Minibinder variants against 2-iminobutanoate/2-iminopropanoate deaminase

Target, 2-iminobutanoate/2-iminopropanoate deaminase from Pseudomonadota (possibly one domain of it): MKEIIEVPFLSDALRRLNTPTSLLIRSGSMLYTCGLPPLDPLTGNIVRGTIVEQTHAVLQVMKVVLESAGSCLDNVVKTTIFVTDPSMMDEVNAVYRKYFPENPPVRSFVAVKPWPFPFDIEIDVVAHL

Starting design, a minibinder of 65 residues: MDYQAALDAPLPLTPAQVRAFRVSKEAGLKYMAENQAEYAADPELKRDHERVIRKIRRLLRANPQ

The site centres on nonpolar residues in two target loops, P8 and F9 in one and P41 and L42 in the other. Charged and polar target residues surround them, including D12, R15, D40, Q60, K63 and E67. Binder helix 1 meets the stretch around F9, helix 2 runs from P8 across the target helix bearing K63 and E67, and helix 3 lies against D40, L42 and F9.

All structures and effects here are computed, not measured, with each outcome coming from a comparison of how predicted interfaces score. Each variant is built on and compared with the baseline, the best design up to that point. Mutations always refer to the binder.

1. D2N, A20V, M32R and I53V together are predicted to weaken binding greatly. In the baseline, D2 sits near the like charge of target D12, A20 rests on target P8, and M32 and I53 both touch target L42. The variant cannot be placed reliably on the target, so its contacts are unknown. An arginine beside a leucine, or a branched valine crowding a proline, could outweigh any relief of repulsion, but no single mutation can be blamed.

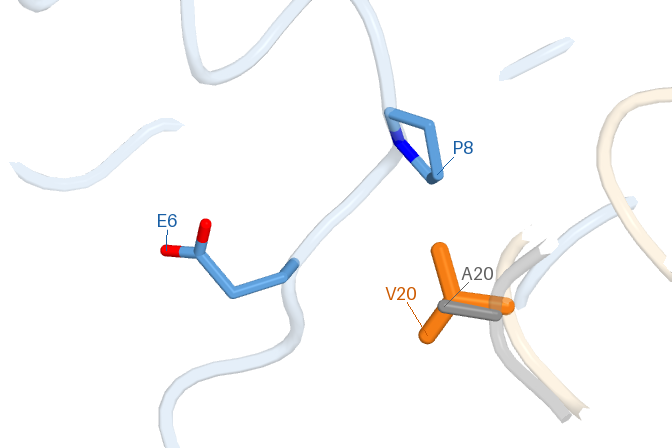
A20V near target E6 and P8, with the variant laid onto the earlier pose and the old side chain in gray, the new one in orange and target residues in blue. Each close-up shows one of several predicted models, with close polar atoms joined by dashes; the text counts only contacts that most of the models share.

2. With Y3F, A20R, H49A and R57Q, the modelled interface deteriorates sharply. Baseline Y3, in helix 1, lies against target E6, P8, F9 and D12, while H49, in helix 3, hydrogen bonds to target D40 and touches L42. R57 has no lasting contact. No dependable binding mode emerges, perhaps because alanine cannot supply the histidine's hydrogen bond or because arginine is too large beside target P8.

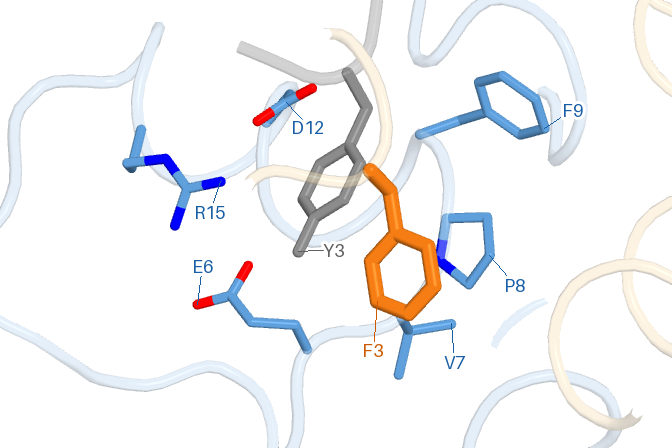
Y3F with target E6, V7, P8, F9, D12 and R15.

3. The combination of D2R, Q4K, A27V and H49V is far inferior by the score. Beforehand, Q4 has a backbone hydrogen bond with target D12, and A27 only grazes target V64 and S68. Arginine at position 2 could in principle pair with D12, but the variant's placement is too uncertain to show this. Loss of the H49 side chain is again one possible cause.

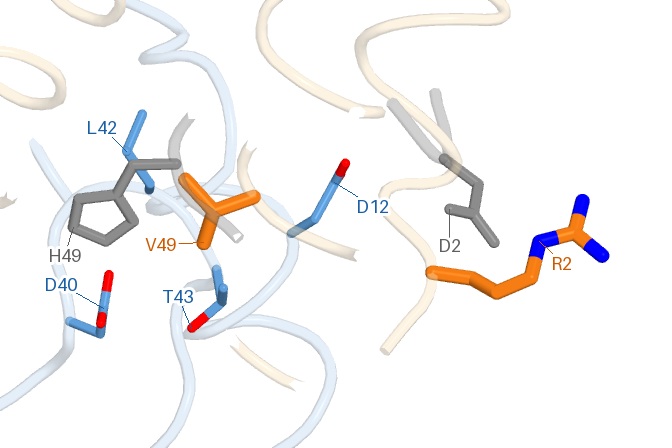
H49V and D2R with target D12, D40, L42 and T43.

4. S24E is expected to hurt. The serine, in helix 2, touches target P8, and glutamate reaches both P8 and F9. Binder Q4 also gains contact with F9, but Y31 and I53 lose theirs with target L42. The longer side chain evidently fits, so the likely cost is a carboxylate among nonpolar residues, together with the poorer coverage of L42.

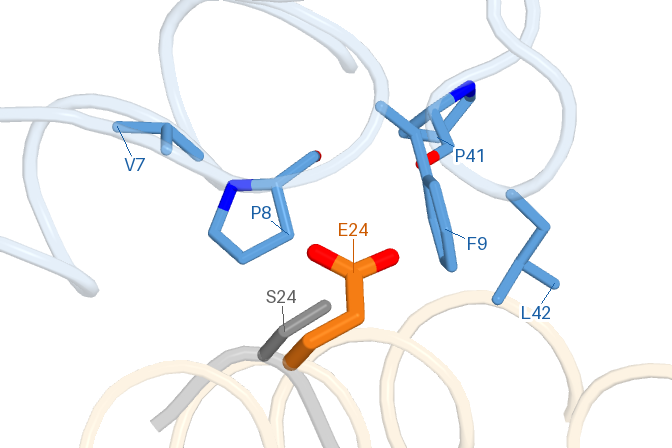
S24E among target V7, P8, F9, P41 and L42.

5. H49M alone is predicted to destabilize the complex severely. Histidine lies against target D40 and L42 and hydrogen bonds to the aspartate, whereas the methionine variant finds no trustworthy position. Methionine could offer nonpolar surface to the leucine but has no donor for a carboxylate. This suggests that the polar contact matters, in keeping with the variants containing H49A and H49V.

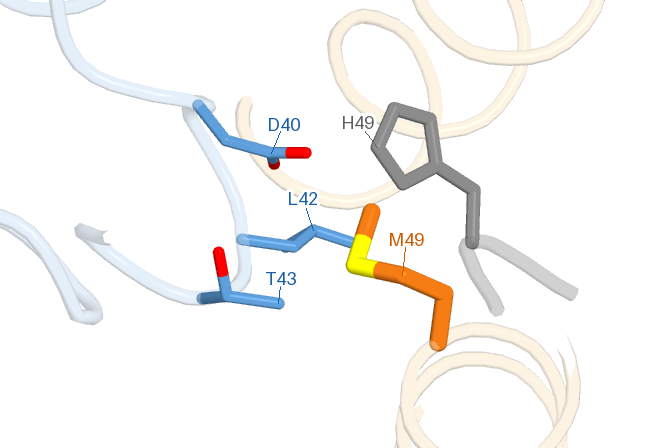
H49M beside target D40, L42 and T43.

6. Y31L is predicted to strengthen binding. In helix 2, the tyrosine contacts target P41, L42 and Q60. Leucine keeps P41 and Q60, gives up L42, and reaches K63 and V64 on the target helix. Elsewhere on the binder, N35 gains a hydrogen bond to Q60, K30 no longer sits close to the like charge of K63, and I53 leaves L42. The smaller aliphatic side chain may let the two helices settle together more closely. This variant becomes the baseline.

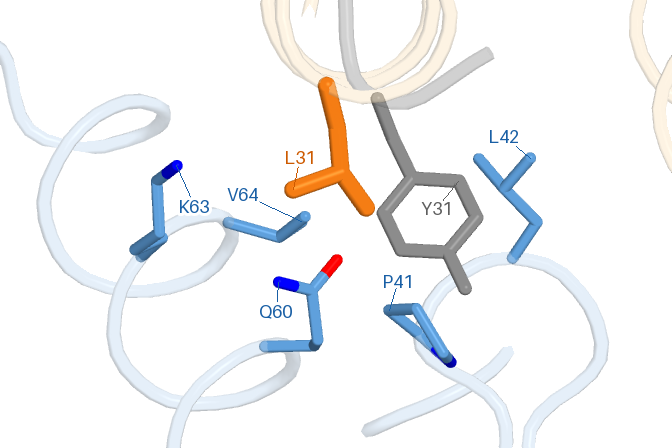
Y31L with target P41, L42, Q60, K63 and V64.

7. K30R leaves predicted binding essentially unchanged. The lysine, in helix 2, leans on target E67 and forms a salt bridge with it, and arginine retains the bridge without the close packing. Either positive side chain appears adequate here. The baseline keeps K30.

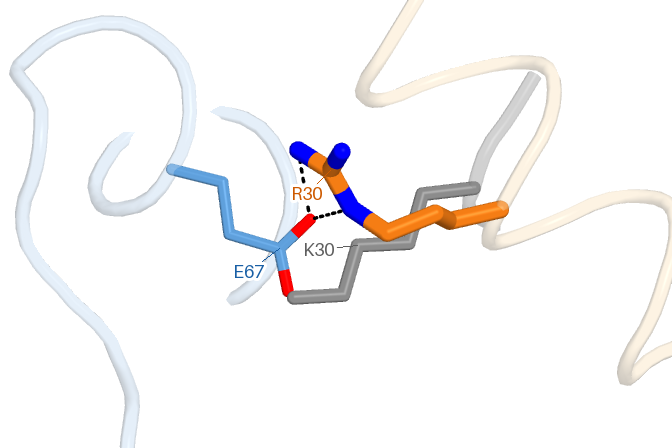
K30R opposite target E67.

8. F21E is expected to hurt badly. In the current baseline this helix 2 phenylalanine sits against target P8 and F9, and with glutamate the complex is no longer predicted with confidence. An aromatic ring suits those nonpolar neighbours, while a carboxylate would have to shed water with no compensating partner. That probably explains the result, and it echoes S24E.

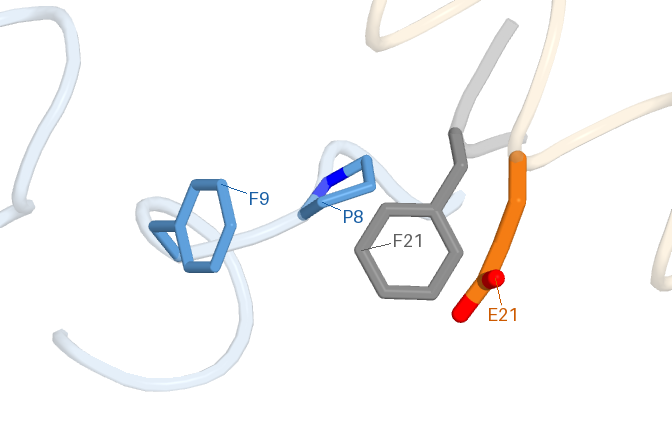
F21E near target P8 and F9, with the variant laid onto the earlier pose.

9. The variant carrying Q4R, L7M, A16E and F21Y is inferior by the score. M7 still touches target F9, Y21 still touches P8 and F9, and position 16 has no steady contact either way. Binder V52 even gains target L42 and T43. The losses cluster at the binder's N terminus, where position 4 and M1 give up backbone hydrogen bonds with target D12 and R15, respectively, and Y3 leaves E6. That loosening may be the cost, although it also separates D2 from the like charge of D12. The responsible mutation is not isolated.

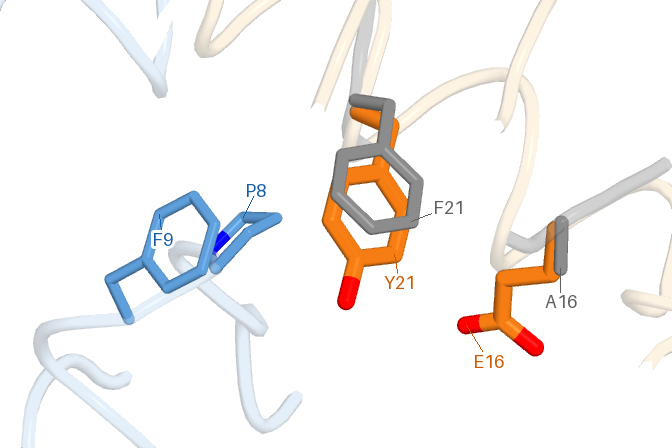
F21Y and A16E with target P8 and F9.

10. E38R is predicted to weaken binding. The glutamate, in helix 2, only brushes target H56, and arginine makes no persistent contact. An acid may suit the histidine's surroundings better than a base, but so faint a contact explains little.

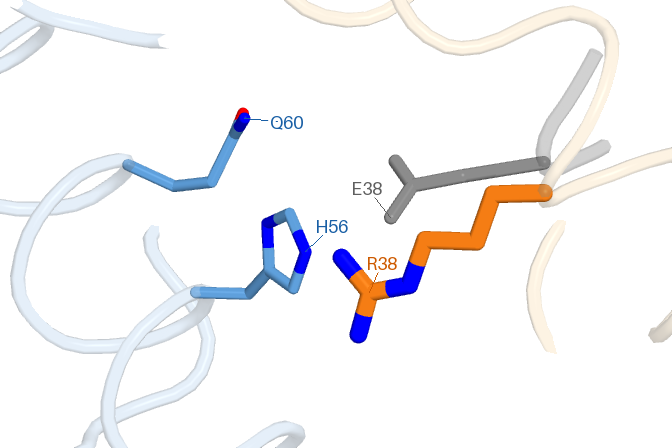
E38R near target H56 and Q60.

11. Y3R, G28L, E38Q and Y39W are together predicted to destabilize the complex greatly. Y3R removes the ring that lies across target E6, P8, F9 and D12. G28 and Y39 make only glancing contact with target L42, as E38 does with H56. With no credible arrangement for the variant, the lost ring, the added bulk near L42 and the lost negative charge all remain candidate causes.

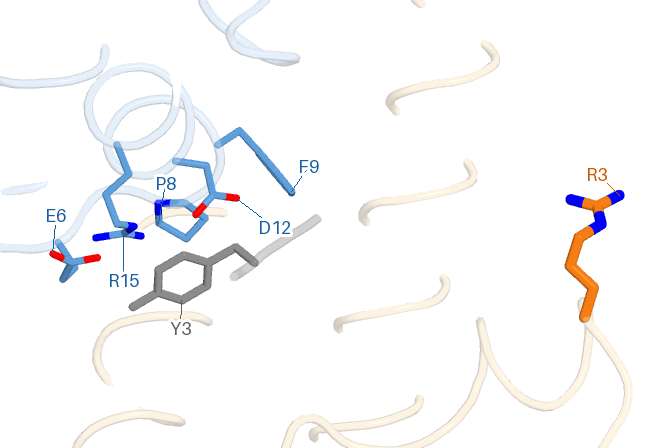
Y3R with target E6, P8, F9, D12 and R15, the variant being laid onto the earlier pose.

12. With E38N, the modelled interface deteriorates. The shorter, neutral asparagine loses the marginal contact with target H56 and finds no other. Since neutral and positive replacements both fare worse, the glutamate's negative charge may be useful in itself, though the contacts alone do not establish this.

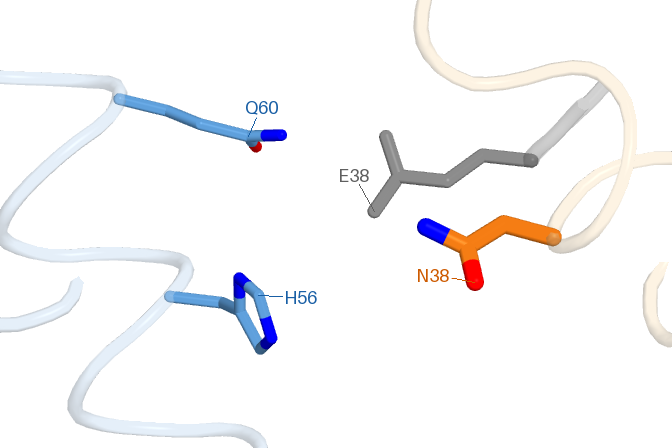
E38N near target H56 and Q60.

13. Combining Y3F, L7M, A20K and M32L is expected to hurt a great deal. In the baseline, Y3 covers the target stretch from E6 to D12, L7 meets F9, A20 meets P8 and M32 meets L42. The prediction is too unsure to give new contacts. A20K is the least conservative mutation, and the variants with valine or arginine there also fare very poorly. Position 20 may need to stay small, but it has not been changed alone.

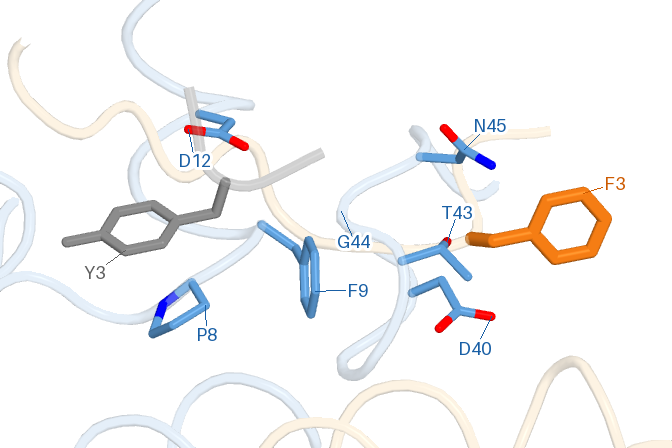
Y3F, with the variant laid onto the earlier pose, shown with target residues including P8, F9, D12, D40 and T43.

14. K30Y is far inferior by the score. The salt bridge to target E67 disappears, and the binder shifts so that tyrosine lies against target H56 and Q60. Binder R19 and V23 pick up contacts around E67, but M1 and Q4 lose their backbone hydrogen bonds and Y3 leaves target E6. Set beside K30R, this suggests that a positive charge at position 30 helps hold helix 2 in register.

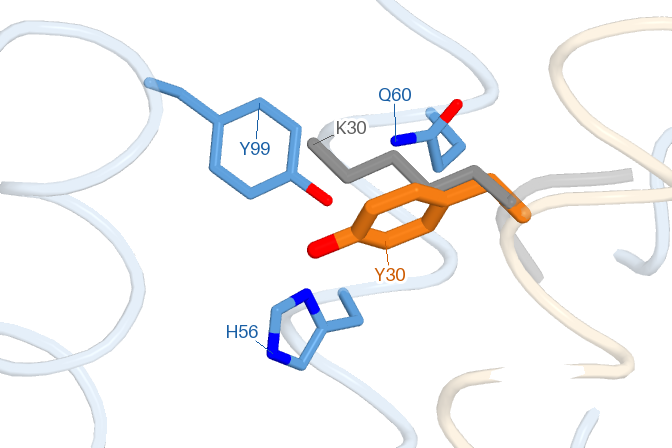
K30Y with target H56, Q60 and Y99, the old binder being laid onto the new pose.

15. K30G, L31Y, E34Q and V52K are jointly predicted to weaken binding. G30 and Q34 lose the salt bridges to target E67 and K63, and the binder moves. The restored Y31 touches target D40, P41 and V47, away from the helix that leucine reaches. K52, in helix 3, keeps target F9 and adds contact with L42, including a hydrogen bond to its backbone. Meanwhile Y3 gains target V7 but loses F9 and its backbone bond with D12. The missing salt bridges plausibly allow the shift, though the mutations cannot be separated.

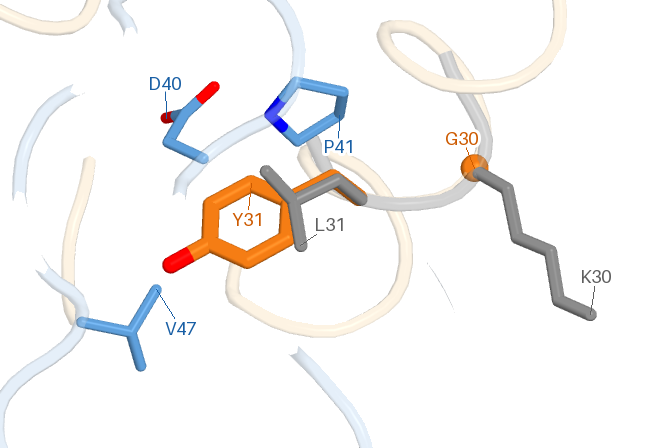
L31Y and K30G with target D40, P41 and V47, the old binder being laid onto the new pose.

16. E34Y is predicted to destabilize the complex markedly. The glutamate, in helix 2, pairs with target K63, despite lying near the like charge of E67. Tyrosine instead contacts target H56 and Q60 in a displaced pose, where M1 loses its backbone bond with target R15 and Y3 loses F9 and its bond with D12. As at position 30, new aromatic contact seems a poor exchange for a salt bridge that positions the helix.

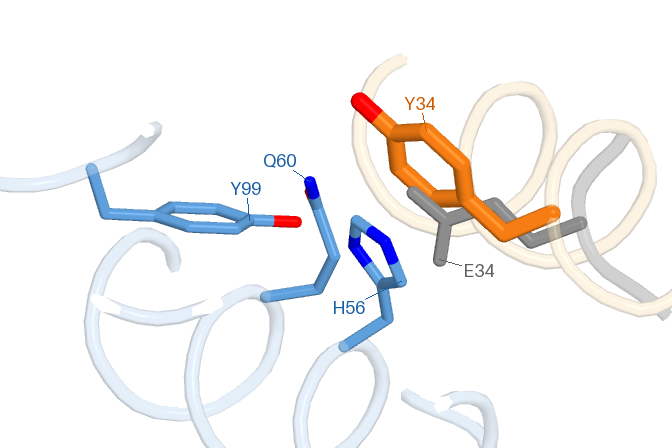
E34Y with target H56, Q60 and Y99, the old binder being laid onto the new pose.

17. With Y3F, S24Y, K30R and D48L, the modelled interface improves. Where serine touches only target P8, Y24 spans V7, P8, F9, L42 and V64 and hydrogen bonds to the backbone of P41. L48, in helix 3, reaches target T43, whereas the aspartate has no stable partner. F3 trades target F9 for V7 while keeping its backbone bond with D12, and R30 retains the bridge to E67. Binder F21 and I56 lose contact with F9. The contacts point to Y24 as the likeliest contributor, since its ring suits the nonpolar surface where glutamate does poorly, but no variant isolates it. All these mutations are carried forward.

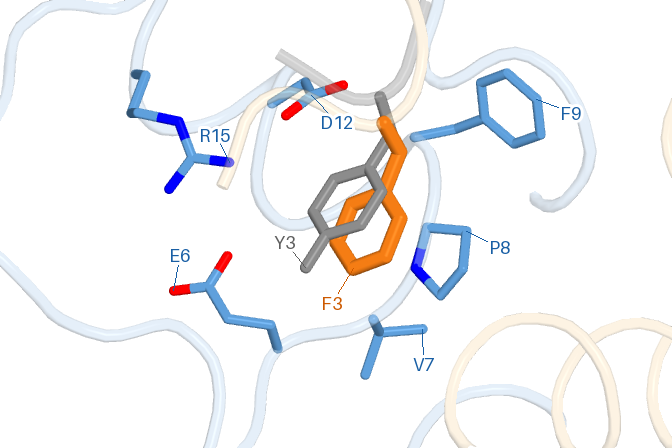
Y3F shown against target E6, V7, P8, F9, D12 and R15.

The best design overall is variant 17, which carries Y3F, S24Y, K30R, Y31L and D48L relative to the start. It is far superior to the starting design by the score, and its interface is predicted with confidence.

Final sequence: MDFQAALDAPLPLTPAQVRAFRVYKEAGLRLMAENQAEYAADPELKRLHERVIRKIRRLLRANPQ

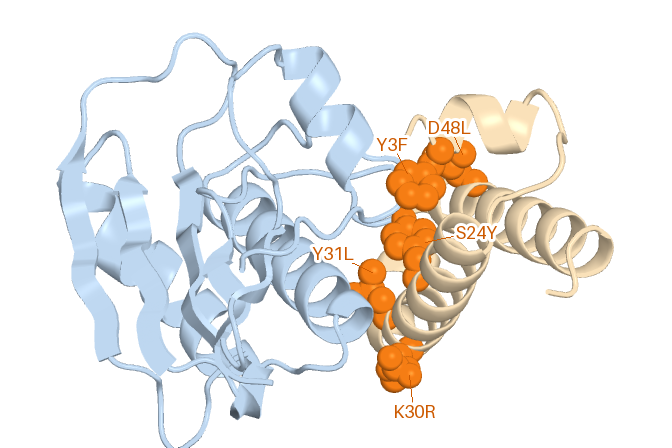
The whole final complex, with the target in pale blue, the binder in pale orange and the side chains that differ from the start as orange spheres.

At the centre of this site, the predictions favor nonpolar side chains that cover both target loops. Aromatic rings at binder positions 3, 21 and 24 gather around target P8, with Y24 extending to L42 and the backbone of P41. Binder L7 and V52 cover target F9, M32 meets L42, and L48 meets T43. At position 31, leucine is preferred to tyrosine against target P41, Q60 and V64. Alanine is the cautious choice at position 20, although that evidence comes only from combined mutations.

Around the rim, the predictions favor matched polar partners: histidine at binder position 49 for target D40, lysine or arginine at 30 for E67, and glutamate at 34 for K63. Glutamate is also preferred at 38, where it hydrogen bonds to target H56 in the final model. Binder N35 bonds to target Q60, and the N terminus holds D12 and R15 through backbone hydrogen bonds. The predictions disfavor acids at positions 21 and 24, tyrosine in place of either salt bridge, and nonpolar replacements for H49.